The target was a nucleotidyl transferase of the AbiEii/AbiGii toxin family from Deinococci, possibly a single domain of it: MNLEQIHARLAALALPPGEFVLHSSASLVLRGILPEAVDLDIVARGPAWSRALELVAATAATLDRGRQDLRVKVGDDVEIYDGWLGEPAAAVVARAEVVAGVPCAPLADVIAMKERLDRPKDRRHLALIRAHLQERGGRLDAS

The starting binder was a nanobody of 113 residues: DVQLVESGGGLVQPGGSLRLSCAASESLSSDIIMAWYRQGPGEQRELVAVIIDENRRFYADSVKGRFTISRDNAKNMVYLLMSNLRPEDTAVYYCNRTDGGPWGQGTQVTVSS

Here is the predicted structure of the unmutated complex.
């Protein structure tokens, strides 16, 4: 999914404004760090989490367990969580920053999650984040 | 695949109570999240109640405070205790796992004065 596809996919979910954030790789697409993402990772609280559960009943969506949270899967390309790496969704959503008109996790949160998970793709994404920050004004302390 | 058989439905008056039962054909892992769904005439199936574990249950706003989901792993049973029933609770009720799987035939609940 490129930037335009991310906007269209999010709009189709009809999640209540102010109650969710886009996390991980899709947020990096909106920041211009990645050209595309495979899927959307969303952290949802309150009415947005309730909407995710409604999708389970009304569509081919499923509810199961993630690492430390619950996960709603919508098709092959959307995952909606009620928490993130042991942190409650309410706290994660409270830190939202608007990027290209979309509420996203702060870049620092995305960096922290990728450093903690440390998968081969996370290391590649961290290198791209570092390169992006250097191009835009040179110092990682500006992140 | 686990087969699921719903029972305990019937005709009740508003304000009445029913207990629905869901029998699983084999033991379900405690990690499998079970739920009750319902479908009224001409409506889409909706989520009613979810049992995540001993400490976490989730209910649709329309049934909060009136319905209770429970689970007996030793008997391979999931239950829905319904109280203070209303005409809008009229539906076919289904149990299923929340991560997919085949649907049973359901059990009809009819709330009518």
């Amino acid at each position: 999914m490129n930037l335009e596809q991310i906007h269209a996919r999010l709009a189709a979910l009809a999640l209540p404004p102010g109650e969710f954030v886009l996390h991980s790789s899709a947020s990096l697409v909106l920041r211009g760090i990645l050209p595309e993402a495979v899927d959307l990772d969303i952290v949802a609280r309150g009415p947005a989490w309730s909407r995710a559960l409604e999708l389970v009943a009304a569509t081919a969506a499923t509810l199961d367990r993630g690492r430390q949270d619950l996960r709603v899967k919508v098709g092959d390309d959307v995952e909606i969580y009620d928490g993130w790496l042991g942190e409650p969704a309410a706290a994660v959503v409270a830190r939202a920053e608007v990027v290209a008109g979309v509420p996203c996790a702060p870049l620092a949160d995305v960096i922290a999650m990728k450093e903690r998970l440390d998968r081969p793709k996370d290391r590649r994404h961290l290198a791209l984040i570092r390169a992006h920050l250097q191009e835009r004004g040179g110092r990682l302390d500006a992140s | 695949d686990v087969q699921l058989v719903e029972s305990g439905g019937g005709l009740v008056q508003p304000g009445g109570s029913l207990r629905l039962s869901c029998a699983a054909s084999e033991s379900l892992s405690s990690d499998i999240i079970m739920a009750w769904y319902r479908q009224g005439p001409g409506e889409q199936r909706e989520l009613v109640a979810v049992i995540i574990d001993e400490n976490r249950r989730f209910y649709a706003d329309s049934v909060k405070g009136r319905f209770t989901i429970s689970r007996d792993n030793a008997k391979n049973m999931v239950y829905l205790l319904m109280s203070n029933l209303r005409p809008e609770d009229t539906a076919v009720y289904y149990c299923n796992r929340t991560d997919g799987g085949p649907w049973g035939q359901g059990t009809q609940v009819t709330v009518s004065s």

The site combined a helical patch, bearing target Leu53 and Ala57, with strands bearing Leu63, Asp64, Arg65 and Leu70. The binder, numbered sequentially rather than by an antibody convention, met the helix with framework Tyr37 and Leu47 and with Phe58 of CDR2, while all three CDR loops reached the strands. All structures and binding outcomes described here were computed, not measured. Each step mutated the best design so far, called the template.

Step 1, S30L+D31L+I33V in CDR1, scored far below the starting design. Binder Ser30 had grazed target Arg65, Asp31 had formed a backbone hydrogen bond to it, and Ile33 had rested against target Leu63, Asp64 and Arg65. The variant could not be placed reliably, and the three effects could not be separated.

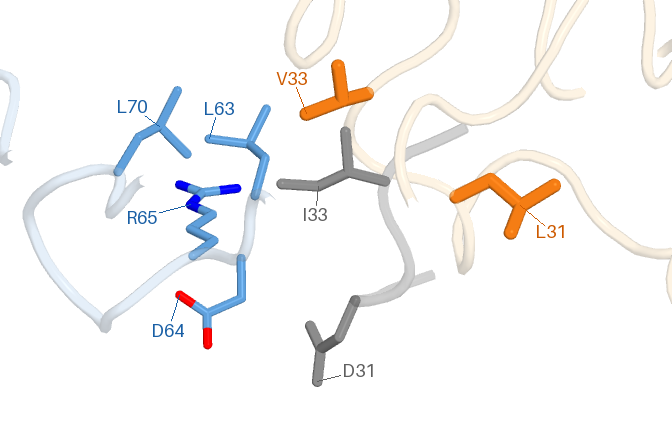
I33V and D31L near target Leu63, Asp64 and Arg65, with old side chains in gray, new ones in orange and target residues in blue. Here and below, any dashes link polar atoms that lie close in one sampled model; some don't hold up in repeat predictions, and the text doesn't count them.

In step 2, I52L in CDR2, the modelled interface deteriorated sharply. Binder Ile52 had made a backbone hydrogen bond to target Arg65 and lain against Leu70; with leucine, no dependable binding mode emerged. Since the two side chains are isomers, shape probably mattered, perhaps the branch that isoleucine carries next to the backbone.

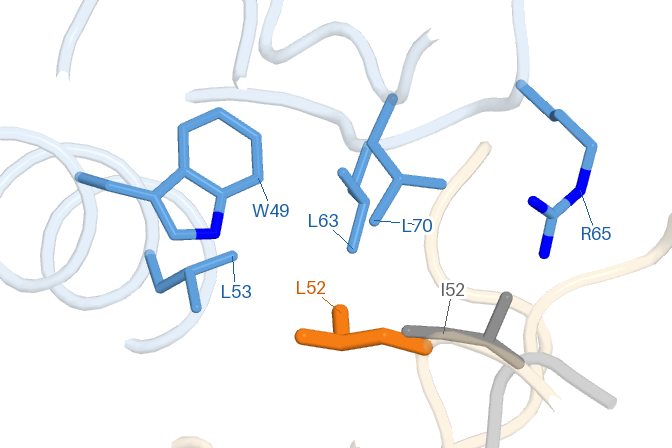
I52L among target Trp49, Leu53, Leu63, Arg65 and Leu70.

Step 3, V50Y+F58I+T98Q, was expected to reduce affinity greatly. In CDR2, Val50 had brushed target Leu63 and Phe58 had covered target Leu53. Thr98 of CDR3 had held target Leu63 through main-chain pairing, a further hydrogen bond to its backbone, and packing. The variant's position was too uncertain to show which change was responsible.

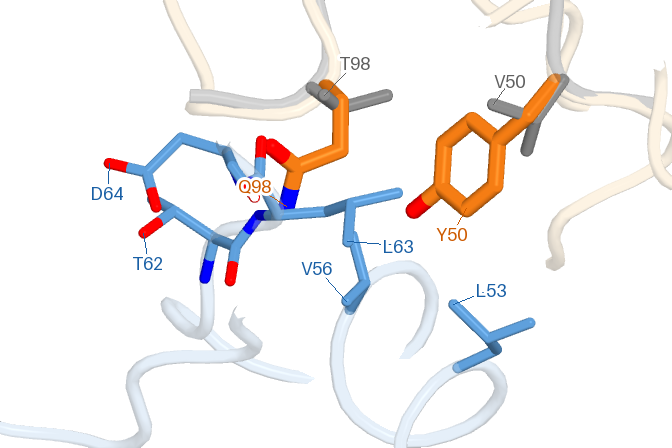
T98Q and V50Y, laid onto the template's pose, near target Leu53, Val56 and Leu63.

Step 4, D31L alone, scored far below the template. No credible complex replaced the one in which binder Asp31 had hydrogen-bonded to target Arg65. A hydrophobic side chain may have been ill suited beside that charged residue, and this mutation could have sufficed to explain step 1.

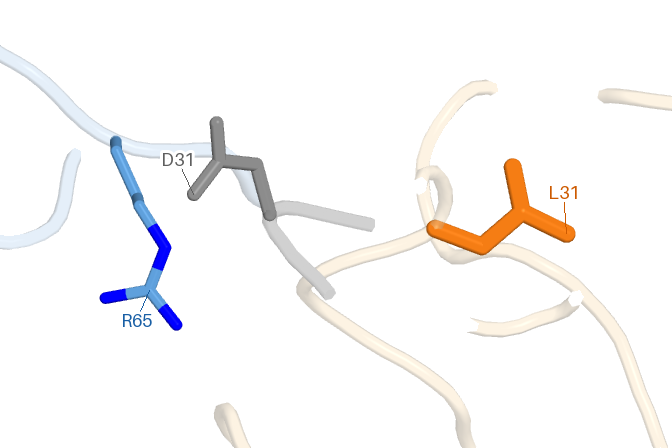
D31L, laid onto the template's pose, beside target Arg65.

Step 5 combined I52T+R56V+F58N in CDR2 and was expected to give a weaker binder. Thr52 and Asn58 still met target Leu70 and Leu53, respectively, while Val56 made no consistent contact. Binder Asp53 gained a salt bridge to target Arg65, but the backbone hydrogen bonds from positions 31 and 52 disappeared. The new ion pair apparently did not offset the other changes.

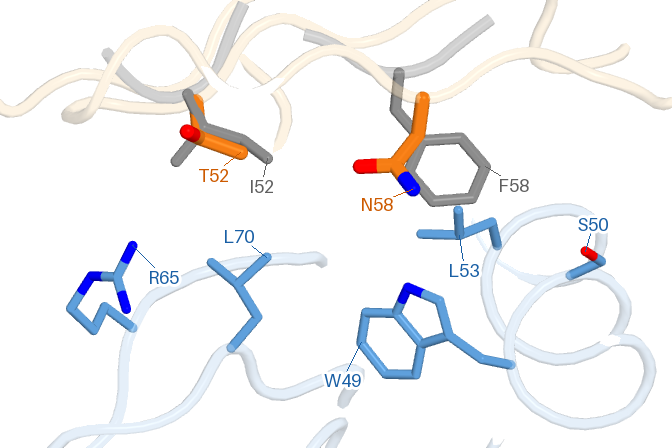
F58N and I52T with target Trp49, Leu53, Arg65 and Leu70.

With F58V in step 6, the modelled interface deteriorated severely. Binder Phe58 had leaned on target Leu53, and the valine variant found no well-defined orientation. Valine was plausibly too short to replace the ring against the helix.

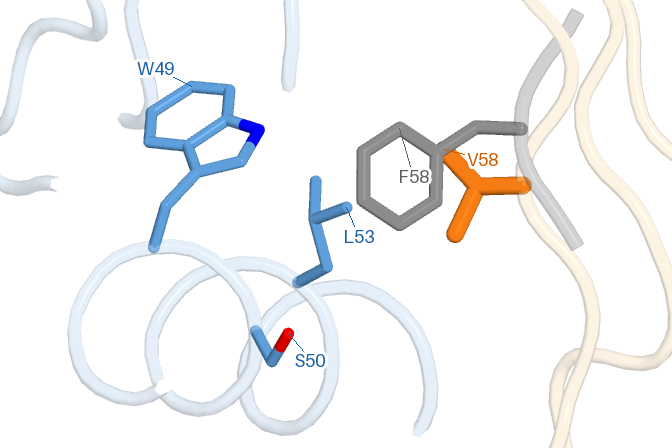
F58V facing target Trp49, Ser50 and Leu53.

Step 7, R56Y, was expected to enhance affinity. Binder Arg56 had put a positive charge close to target Arg65. Tyrosine instead hydrogen-bonded to target Trp49 and settled against Leu70, so both relief of repulsion and new contacts may have contributed. This variant became the template.

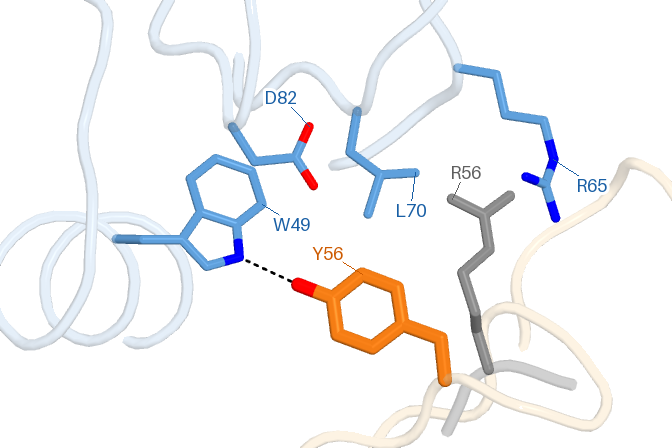
R56Y amid target Trp49, Arg65, Leu70 and Asp82.

Step 8, I52T alone, scored below the new template. The smaller threonine only skimmed target Arg65 and Leu70, without the backbone hydrogen bond. Binder Ile33 also lost contact with target Arg65, and binder Phe58 with target Ser50, suggesting a loosening that spread beyond the mutated position.

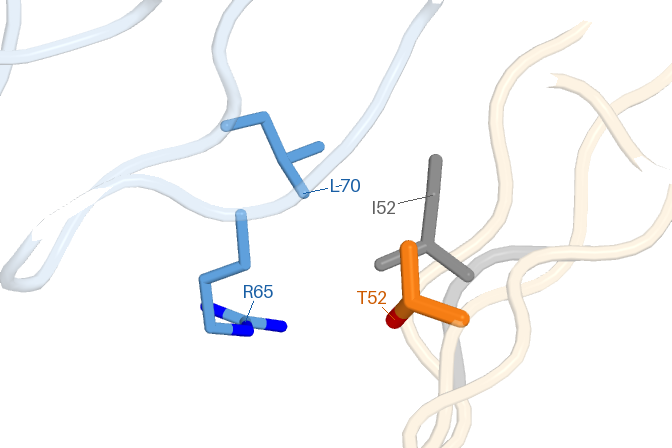
I52T beside target Arg65 and Leu70.

Step 9 introduced D99N in CDR3, and the variant was expected to be a much weaker binder. Asp99 had made only glancing contact with target Thr62, Leu63 and Asp64, yet its neutral counterpart yielded no trustworthy complex. Those contacts did not explain so large an effect.

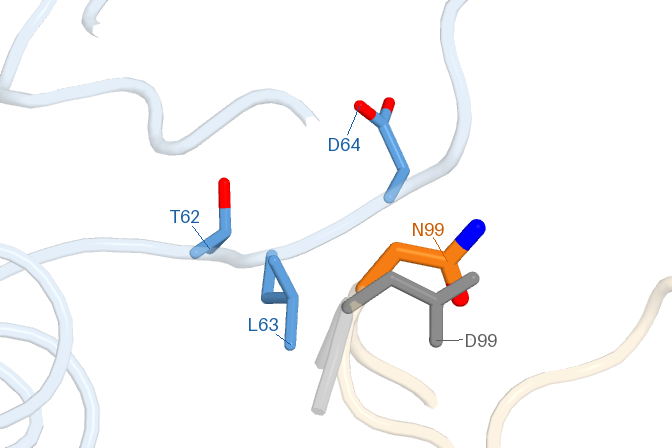
D99N alongside target Thr62, Leu63 and Asp64.

In step 10, D31Q+I52T+Y56K, the modelled interface improved. Gln31 had no persistent partner, Thr52 rested on target Leu70, and Lys56 exchanged the tyrosine's contacts for a salt bridge to target Asp82. Target Arg65 lost its hydrogen bonds with binder positions 31 and 52 and its contact with Ile33, but gained salt bridges from binder Asp53 and Glu54. Binder Phe58 left target Ser50 and reached Leu70. Threonine, unfavorable alone, was thus accommodated in a rearranged interface, although no single mutation could be credited. All three entered the template.

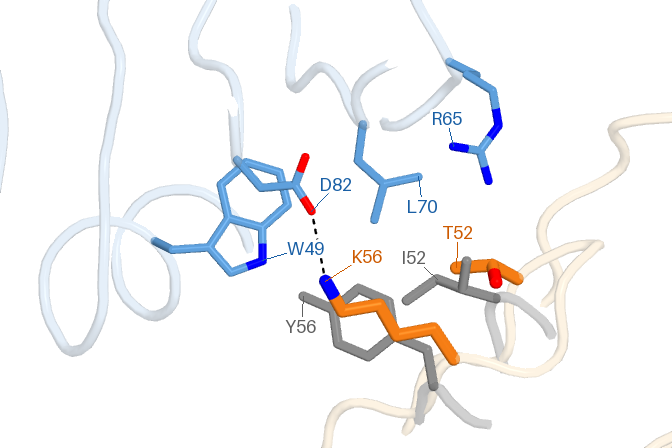
Y56K and I52T with target Trp49, Arg65, Leu70 and Asp82.

Step 11, E54P+F58W+T98Y, scored far below that template. Proline removed the carboxylate that had paired with target Arg65, tryptophan enlarged a ring already seated against target Trp49, Leu53 and Leu70, and tyrosine replaced the threonine bonded to target Leu63. Any of these might have accounted for the lack of a convincing complex.

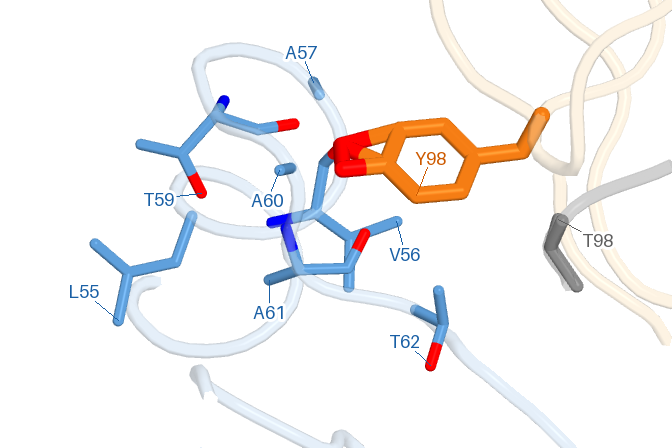
T98Y near target Val56, Ala57 and Thr62.

Step 12, K56Y+F58Y+G100S, was expected to reduce affinity markedly. It removed the lysine paired with target Asp82, added a hydroxyl to a ring in hydrophobic surroundings, and enlarged a CDR3 glycine that had lightly touched target Thr62. The binding geometry became uncertain. Tyr56 had been favorable in step 7, but with different neighbors, so none of the three could be excluded as a cause.

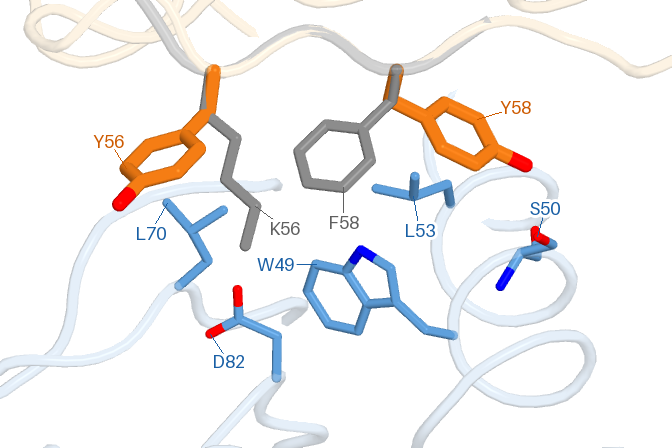
F58Y and K56Y, laid onto the template's pose, near target Trp49, Leu53, Leu70 and Asp82.

With T98L in step 13, the modelled interface deteriorated greatly. The variant could not be positioned with confidence. Leucine is bulkier than threonine and has no hydroxyl to offer the backbone of target Leu63, which suggested that hydrophobic packing alone was insufficient here.

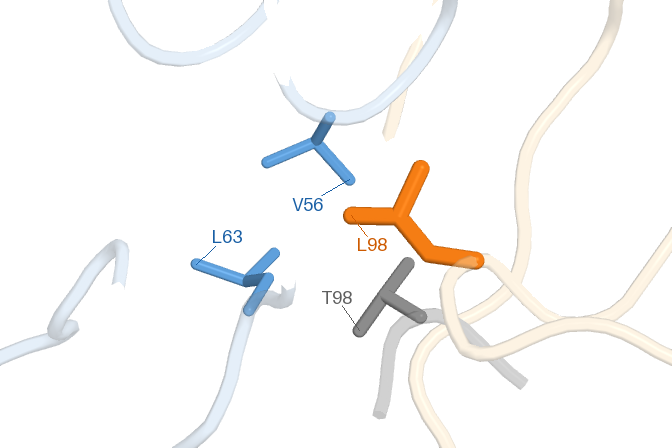
T98L next to target Val56 and Leu63.

Step 14, F58L, scored about level with the template, which was retained. Leu58 made only marginal contact with target Leu53 and Leu70, and binder Lys56 lost its salt bridge to target Asp82. Binder Asp53 and Glu54, however, now packed against target Arg65, possibly in compensation. An aromatic ring was evidently not indispensable in this template.

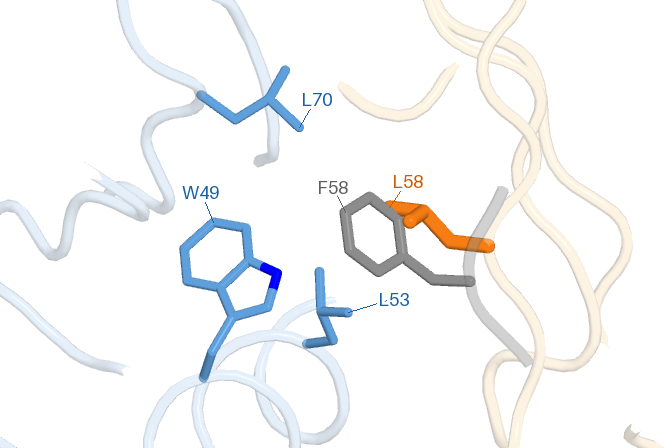
F58L facing target Trp49, Leu53 and Leu70.

Step 15, T98K, was expected to give a far weaker binder. No reliable arrangement was found with a long, charged side chain where threonine had engaged target Leu63. Together with T98L, this pointed to a need for threonine's compact shape, its hydroxyl, or both.

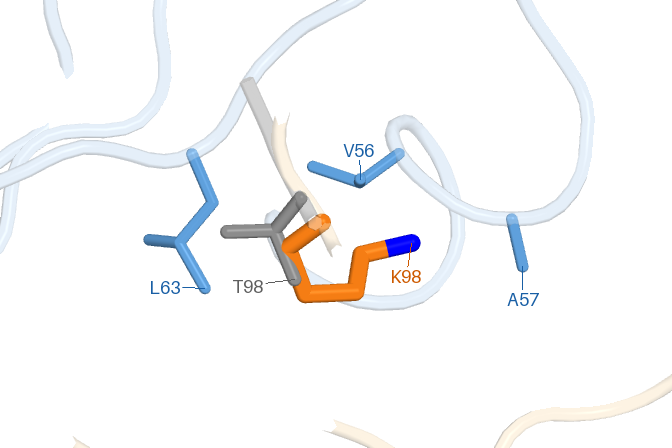
T98K near target Val56, Ala57 and Leu63.

Step 16, E54Q in CDR2, scored above the template and was carried forward. Gln54 packed against target Arg65 in place of the salt bridge, while binder Asp53 kept its own ion pair and added packing on the same arginine. One carboxylate may have been enough there, a neutral amide being less costly to withdraw from water.

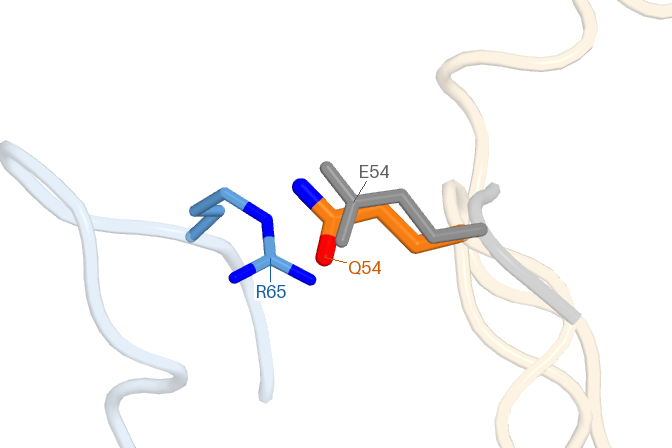
E54Q beside target Arg65.

In step 17, I33R+T52W+Q54Y, the modelled interface deteriorated drastically. Binder Ile33 had lain on target Leu63 and Asp64, Thr52 on target Leu70, and Gln54 on target Arg65. Three larger side chains, one positively charged, left no clear binding mode. Crowding or repulsion by Arg65 was plausible, but neither was isolated.

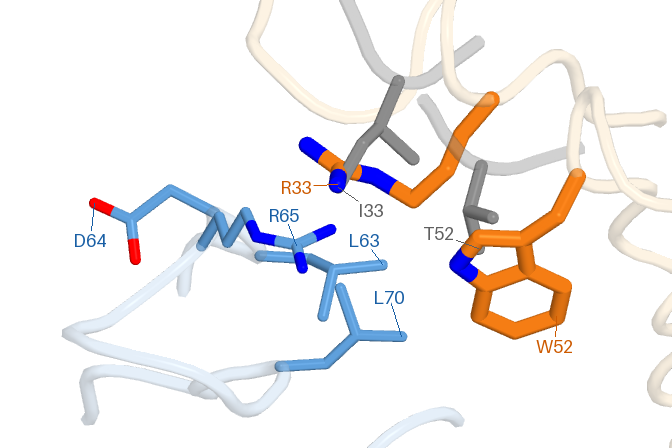
I33R and T52W with target Leu63, Asp64, Arg65 and Leu70.

The best design was that of step 16, which carried D31Q+I52T+E54Q+R56K relative to the start, scored far above it and had a confidently predicted interface: DVQLVESGGGLVQPGGSLRLSCAASESLSSQIIMAWYRQGPGEQRELVAVITDQNKRFYADSVKGRFTISRDNAKNMVYLLMSNLRPEDTAVYYCNRTDGGPWGQGTQVTVSS

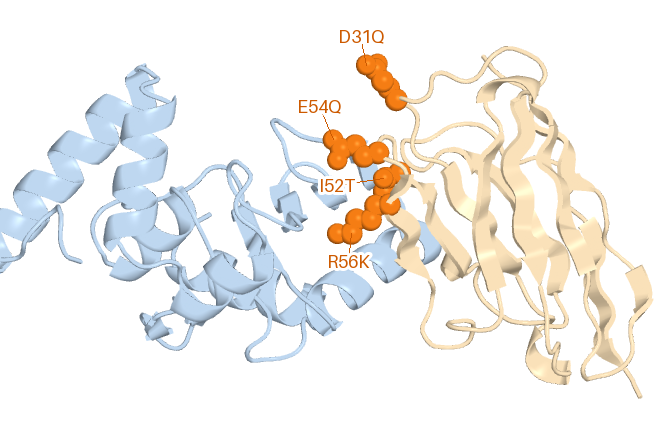
The whole final complex, with the target in pale blue, the binder in pale orange and side chains that differ from the start as orange spheres.

Overall, the predictions favored a binder that held the backbone of target Leu63 with Thr98 and met target Arg65 with an acidic Asp53 beside a neutral, polar Gln54. Packing carried the rest: binder Ile33 on target Leu63 and Asp64, Tyr37 on target Ala57, Leu47 on target Leu53, and Phe58 across target Trp49, Leu53 and Leu70, with leucine a comparable alternative at 58. Position 52 suited a β-branched residue against target Leu70, though threonine was favored only alongside Gln31 and Lys56. That lysine could reach target Asp82, but the salt bridge was not among the final model's main contacts. The predictions disfavored replacing Thr98 or Asp99 with the residues tried and, in the starting background, leucine at 31 or 52, valine at 58, and an arginine at 56 close to the target's Arg65.